# Designing a minibinder against a FeoA-like domain

The target is a FeoA-like domain-containing protein from Bacillales, a relative of small proteins involved in bacterial ferrous iron uptake.

Target sequence: MASTSCSLLRLQPGSTGSIHRIEGMNPILRRRLADLGVSEGVMIRLKGKGPFLGPITLECNGQLFAIRRKEASMIEVNVS

Starting binder, 74 residues: MFEFYKEVKGKDLYVEIEKEKEKGKTFLNFKVFAFSPKADLYKFLKSKVDVGPVKDKKEAKKVIDHMIEILVEQ

The predicted pose of the binder on its target:
């Protein structure tokens, strides 16, 4: 089956994708995401999108956190 | 359905609000996140569930404003 990739920011709330690529992210955040288990091939769920360009709530490996939309757009996910 | 609020008054906090319907009544669930400069992301702090019930948008807004104030103040 063919997989489709898109920005994590494009997921609908409640949707899950597997991490395909993370590009352009500052190294402090990239390292912290890796500590949370956010790496290529890992499943991540978009829990919600803050209104008025607010942050994006995510769940990965049973942990909840939120990141800015700018950084969410740098995470590409496979959605099939 | 999710509604999200961000309250920043000297505390870089983000509050997530979820409406939940149970036995015909609407309740609100709150999750509070705090920005961590060291991590450059918002870390989960606490939650408050089953706040309500609320009967309409107007009542929900009042409850949300009150709960955000309480949860932010600590």
């Amino acid at each position: 089956m063919a997989s489709t990739s898109c920005s994590l920011l494009r997921l609908q709330p409640g949707s899950t994708g597997s991490i395909h690529r993370i590009e352009g992210m500052n190294p402090i955040l990239r390292r912290r995401l890796a500590d949370l288990g956010v790496s290529e091939g890992v499943m991540i769920r978009l829990k919600g999108k803050g209104p008025f360009l607010g942050p994006i709530t995510l769940e990965c490996n049973g942990q909840l956190f939120a990141i800015r939309r700018k950084e969410a757009s740098m995470i590409e996910v496979n959605v099939s | 359905m999710f509604e999200f609020y961000k309250e920043v008054k000297g505390k870089d906090l983000y509050v997530e609000i979820e409406k939940e319907k149970e036995k015909g009544k609407t309740f609100l669930n709150f999750k509070v996140f705090a920005f961590s400069p060291k991590a450059d992301l918002y870390k989960f702090l606490k939650s408050k569930v089953d706040v309500g019930p609320v009967k309409d948008k107007k009542e929900a807004k009042k409850v949300i404003d009150h709960m955000i104030e309480i949860l932010v103040e600590q």

The site spans a helical patch (target I28, L29, R32, L33 and L36) and neighboring strands carrying K47, P55, T57 and L64 through I67, with N26, R68 and E71 nearby. The binder faces it mainly with three strands, the third pairing with the target's backbone at A66.

All structures and binding outcomes here are computational estimates, and none has been measured. Each mutant is compared with the parent sequence, meaning the best design so far. Mutations always refer to binder residues.

## 1. F35Y and L41I

Binder F35, on the second strand, rests against target R68, while L41, on the third, touches target L29 and F65. Together the mutations are predicted to impair binding. No reliable pose emerges, and the added hydroxyl cannot be separated from the altered branching as a cause.

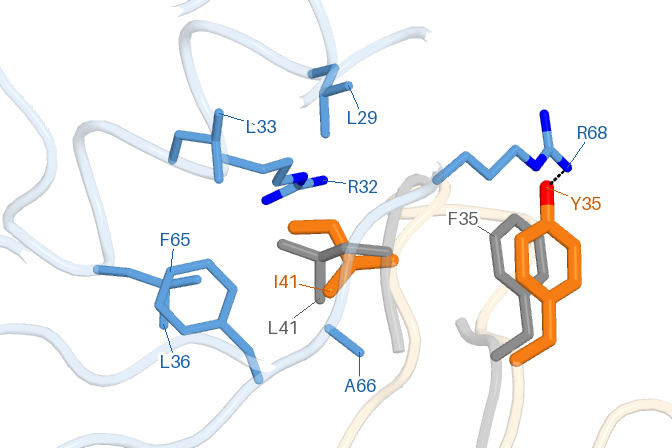
L41I and F35Y near target L29, F65 and R68, with old side chains in gray, new ones in orange and target residues in blue, as in all close-ups. Throughout, dashed lines are the polar contacts of just the one model drawn; the discussion ignores those that don't recur across predictions.

## 2. Y42V

Binder Y42 lies against target P55 and A66 and makes the backbone hydrogen bond to A66. Valine is predicted to impair binding severely, and the complex cannot be modelled with confidence. Valine keeps the same backbone groups, so the likely loss is the ring's broad packing surface.

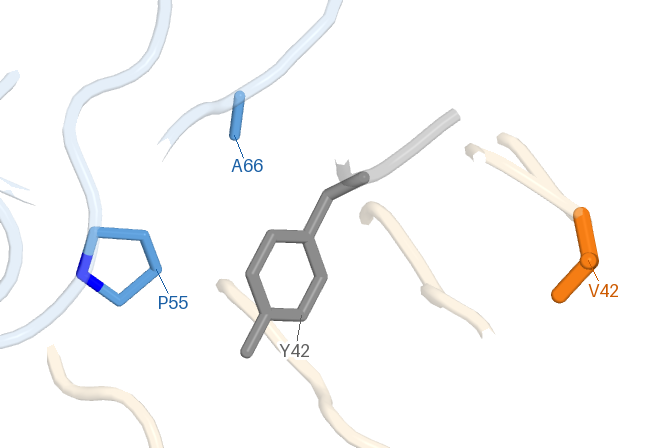
Y42V overlaid on the parent's pose, beside target P55 and A66.

## 3. F35Y

Here the binder ring against target R68 changes alone. The prediction is greatly impaired binding, again with no dependable pose. The hydroxyl is therefore harmful by itself, perhaps because it lacks room or a partner.

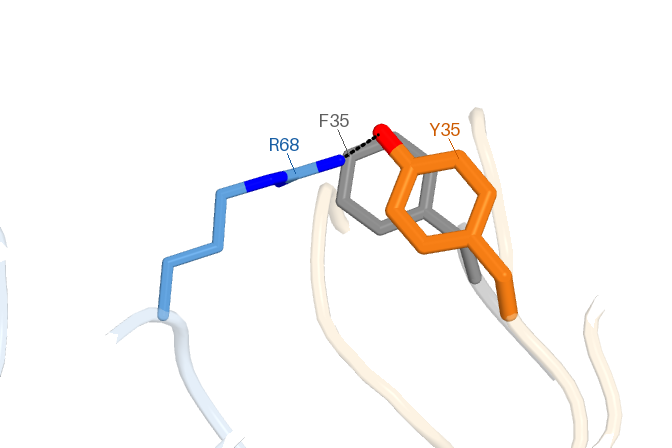
F35Y beside target R68.

## 4. K43E

Binder K43, on the third strand, has no persistent contact with the target. Reversing its charge is predicted to improve binding. E43 forms a salt bridge with target R32, plausibly turning an unhelpful positive charge into an attraction. This mutant becomes the parent sequence.

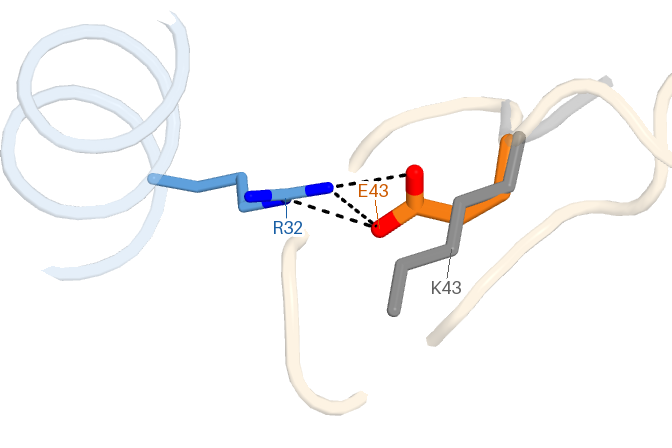
K43E beside target R32.

## 5. Y14F and K31Y

Binder Y14, on the first strand, touches target G50 and P55, and K31, on the second, touches target L64. The pair is predicted to improve binding, and both mutations are carried forward.

F14 now contacts target P55, T57 and A66, while Y31 lies against K47 and L64. Binder E16 and E18 also gain salt bridges to target K47. Better nonpolar packing and the removal of a positive charge near K47 could both contribute, but neither mutation is tested alone.

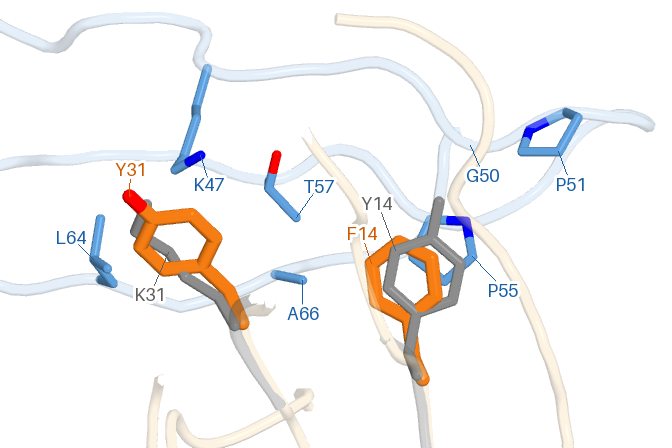
Y14F and K31Y among target K47, P55, T57, L64 and A66.

## 6. F33N and L41T

Binder F33, on the second strand, covers target T57, L64 and F65. In the current parent, L41 meets target L29, R32 and I67. These substitutions are predicted to impair binding sharply, leaving no credible pose. Both put smaller, polar groups on largely nonpolar surfaces, so either could be responsible.

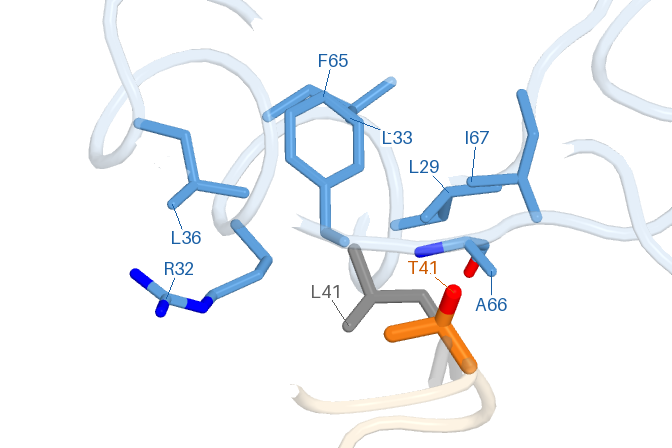
L41T overlaid on the parent's pose, near target L29, R32 and I67.

## 7. E16Q

Binder E16, on the first strand, contacts target K47 and T57, forming a salt bridge with the former and a hydrogen bond with the latter. Glutamine is predicted to impair binding. The hydrogen bond survives, but the K47 interaction disappears and binder F14 leaves T57. Since the two side chains are similar in shape, charge is probably what matters.

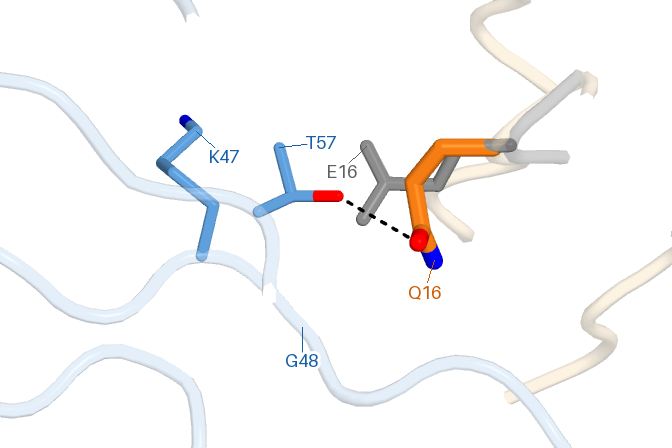
E16Q near target K47, G48 and T57.

## 8. S36N

Binder S36, on the second strand, makes no consistent target contact. With asparagine, binding is predicted to be strongly impaired. N36 does not engage the target either, and binder L41 gains contact with target F65. These contacts do not explain the loss, which might arise within the binder's own fold.

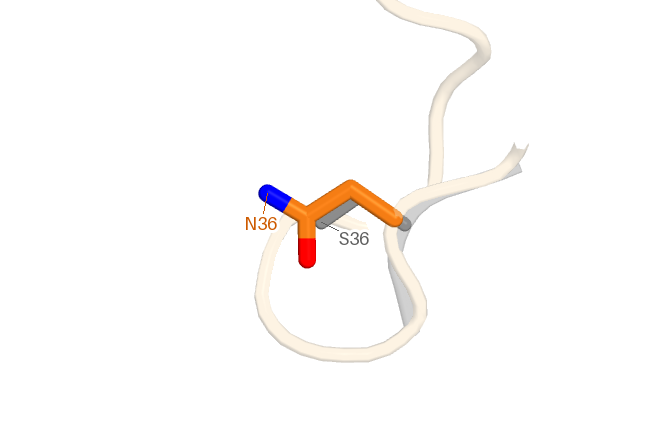
S36N, with no target residue close enough to draw.

## 9. Y31W and D40W

Binder Y31 sits against target K47 and L64. D40, on the third strand, hydrogen-bonds to target N26 and forms a salt bridge with R68, although the like-charged E71 is close. Two tryptophans are predicted to impair binding substantially.

W31 retains only L64, and W40 trades the polar bonds for packing on N26 and L29. Binder E18 also loses its bridge to K47, and L41 leaves I67. Added bulk seems a poor exchange for these interactions, though the blame cannot be divided.

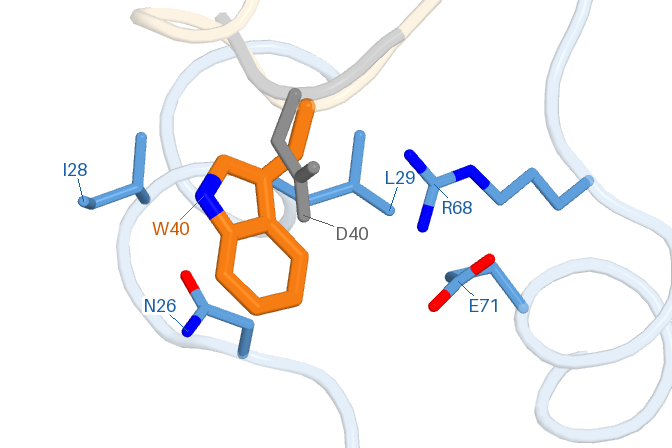
D40W near target N26, L29, R68 and E71.

## 10. E43W

Binder E43 supplies the salt bridge to target R32. A large impairment of binding is predicted for tryptophan. W43 reaches target L36, but the bridge is gone and binder L41 loses I67. Of lysine, glutamate and tryptophan, the acid fares best here, which suggests that complementing R32 matters more than covering L36.

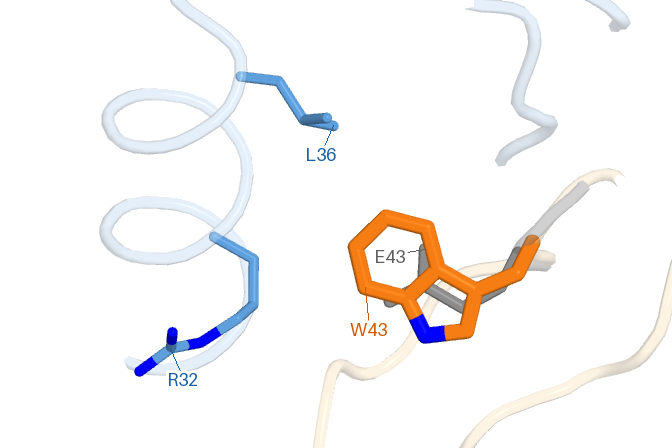
E43W beside target R32 and L36.

## 11. D40S

This time binder D40, the partner of target N26 and R68, changes alone. Serine is predicted to impair binding. S40 only grazes target L29 and E71, while binder L41 picks up F65. Losing the hydrogen bond and salt bridge apparently outweighs any relief from repulsion by E71.

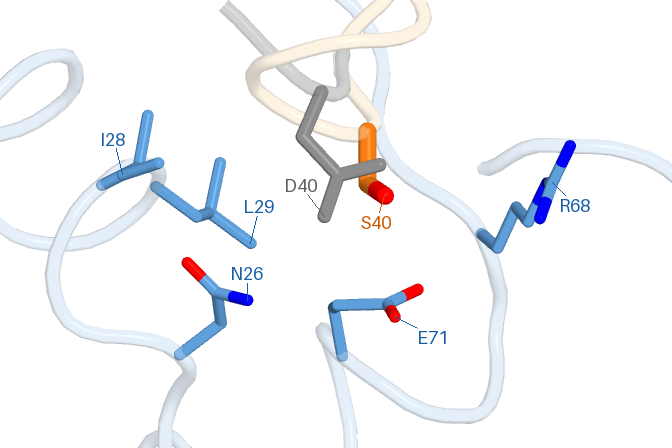
D40S near target N26, L29, R68 and E71.

## 12. F33M and D40N

Binder F33 spans target T57, L64 and F65, and D40 links to target N26 and R68. The double mutant is predicted to impair binding heavily and yields no trustworthy pose. Methionine lacks the flat ring and asparagine lacks the charge, and either difference might matter.

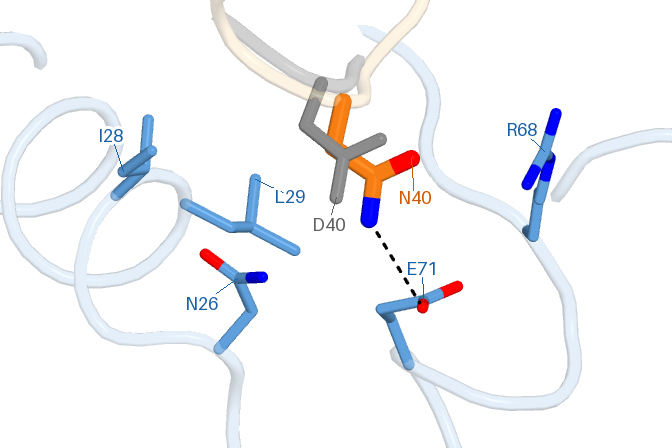
D40N near target N26, R68 and E71.

## 13. K38E

Binder K38 sits in a loop and just brushes target I28. Glutamate is predicted to leave binding essentially unchanged, so the parent stays. E38 makes the same glancing contact. Unlike position 43, this one finds no charged partner, which probably explains its indifference.

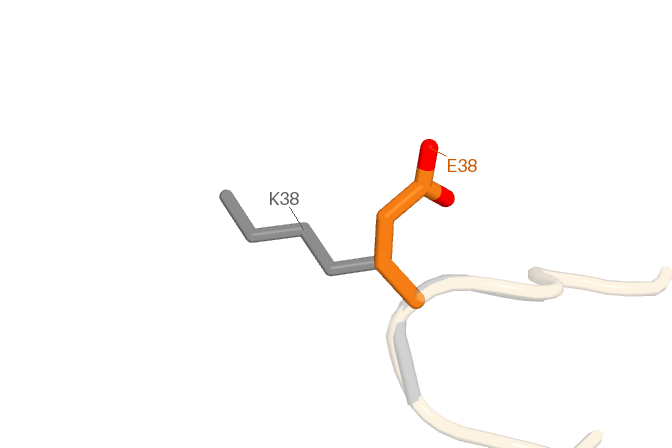
K38E, with no target residue close enough to draw.

## 14. E18P and L41I

Binder E18, on the first strand, forms a salt bridge with target K47, and L41 nestles against target L29, R32 and I67. Binding is predicted to be markedly impaired.

I41 keeps those neighbors and adds F65, but P18 has no lasting contact. Binder Y5, F14 and E16 also lose packing on target P51, T57 and K47, respectively. Proline removes a charge and a backbone hydrogen-bond donor, so it may distort the strand, although L41I could also contribute.

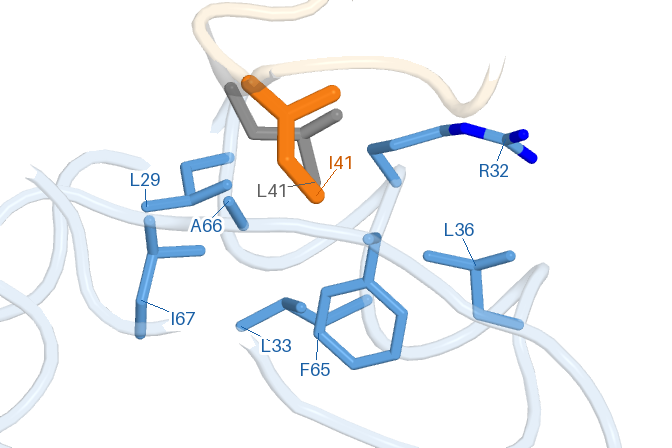
L41I among target L29, R32, F65 and I67.

## 15. F33H

Only binder F33, over target T57, L64 and F65, changes here. Histidine is predicted to impair binding greatly. H33 keeps L64 and F65 but loses T57, as does binder F14, and E16 disengages from target K47. A smaller, more polar ring seems unable to support the surrounding contacts.

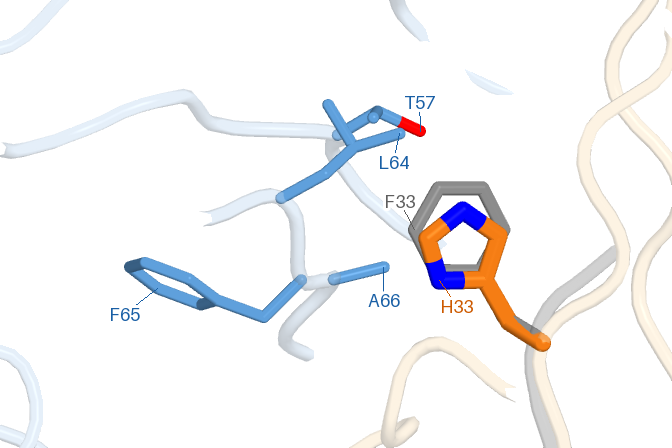
H33, from the F33H mutation, near target T57, L64 and F65.

## 16. Y42F

Binder Y42 packs against target P55 and A66 while pairing with the A66 backbone. Removing its hydroxyl is predicted to make little difference to binding, and the parent is retained. F42 preserves these interactions, and new contacts between binder E3 and target K49 bring no evident net gain. Alongside Y42V, this suggests that the ring matters and the hydroxyl is dispensable.

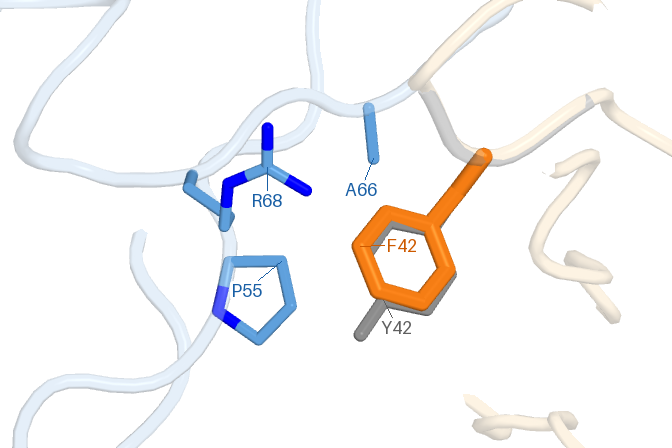
Y42F beside target P55, A66 and R68.

## 17. K38E and F44A

Binder K38 skims target I28, and F44, on the third strand, leans on target L64. This combination is predicted to impair binding severely. Both positions keep those neighbors, but binder F14 loses target T57 and E16 loses its bridge to K47. Because K38E alone is neutral, F44A is the likely cause: a methyl group can still touch L64 while providing far less packing than a ring.

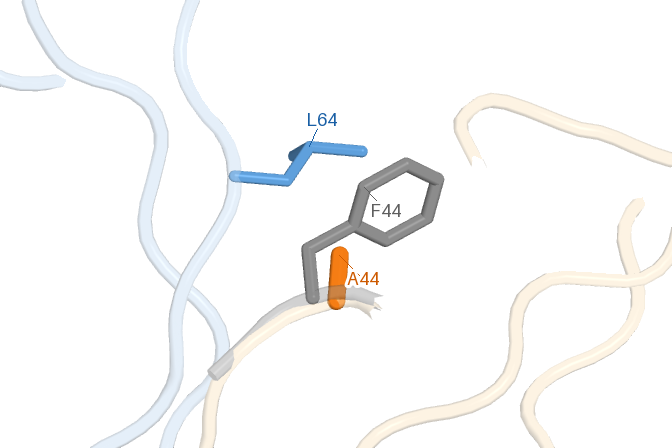
F44A beside target L64.

## 18. F33W and L41Y

Binder F33 lies over target T57, L64 and F65, with L41 against target L29, R32 and I67. Enlarging both is predicted to impair binding drastically. No convincing pose is found, so crowding at either position is a plausible but unconfirmed explanation.

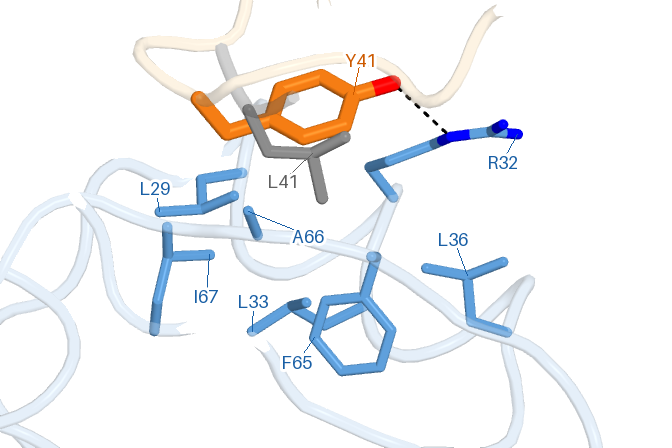
L41Y near target L29, R32, F65 and I67.

## 19. L41S

Binder L41 now changes alone, at its place against target L29, R32 and I67. The predicted result is strongly impaired binding. S41 makes only faint contact with those residues and A66. Binder F33 gains target A66 and D40 gains I28, but these apparently cannot replace leucine's hydrophobic packing.

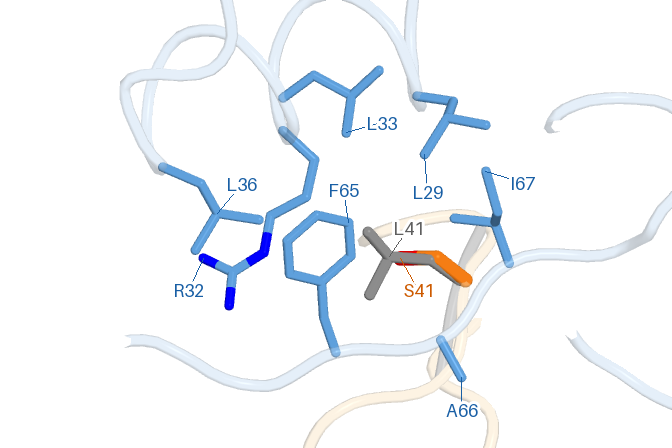
L41S among target L29, R32, A66 and I67.

## The resulting design

The best design is mutant 5, which carries K43E, Y14F and K31Y. It is predicted to bind much better than the starting sequence, and its interface is modelled with confidence.

Final sequence: MFEFYKEVKGKDLFVEIEKEKEKGKTFLNFYVFAFSPKADLYEFLKSKVDVGPVKDKKEAKKVIDHMIEILVEQ

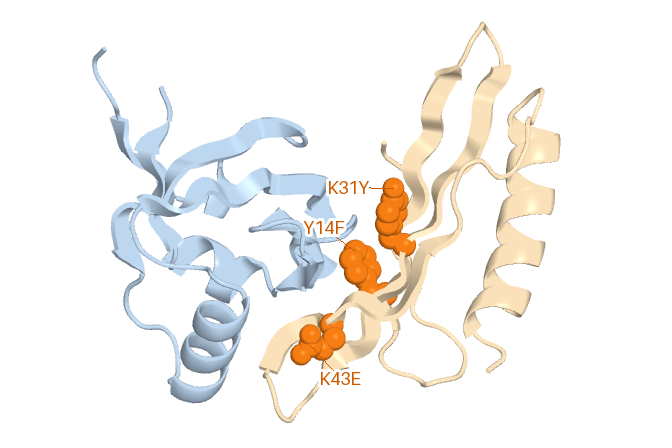
The final complex, with the target in pale blue, the binder in pale orange and side chains that differ from the start as orange spheres.

## What this target wants from a binder

The predictions favor a hydrophobic center built around the backbone pairing of binder position 42 with target A66. That position suits tyrosine or phenylalanine against target P55. Binder F33 covers target T57, L64 and F65, F44 adds packing on L64, and L41 fits against L29, R32 and I67. Binder F14 and Y31, favored as a pair, extend this surface toward target P55 and K47.

Around the center, the predictions favor acidic binder residues facing the target's basic ones: E43 for R32, D40 for R68 (with a hydrogen bond to N26), and E16 for K47. E18 also reaches K47, though its contribution is not isolated. Binder position 38 accepts either lysine or glutamate.

The models disfavor shrinking the central side chains or making them polar, and trading salt bridges for bulk. Enlarging positions 33 and 41 together fares poorly, as does the mutant with proline in the first strand. Even the modest changes F35Y and S36N are predicted to be costly, so these positions are best left as they are despite having little direct contact with the target.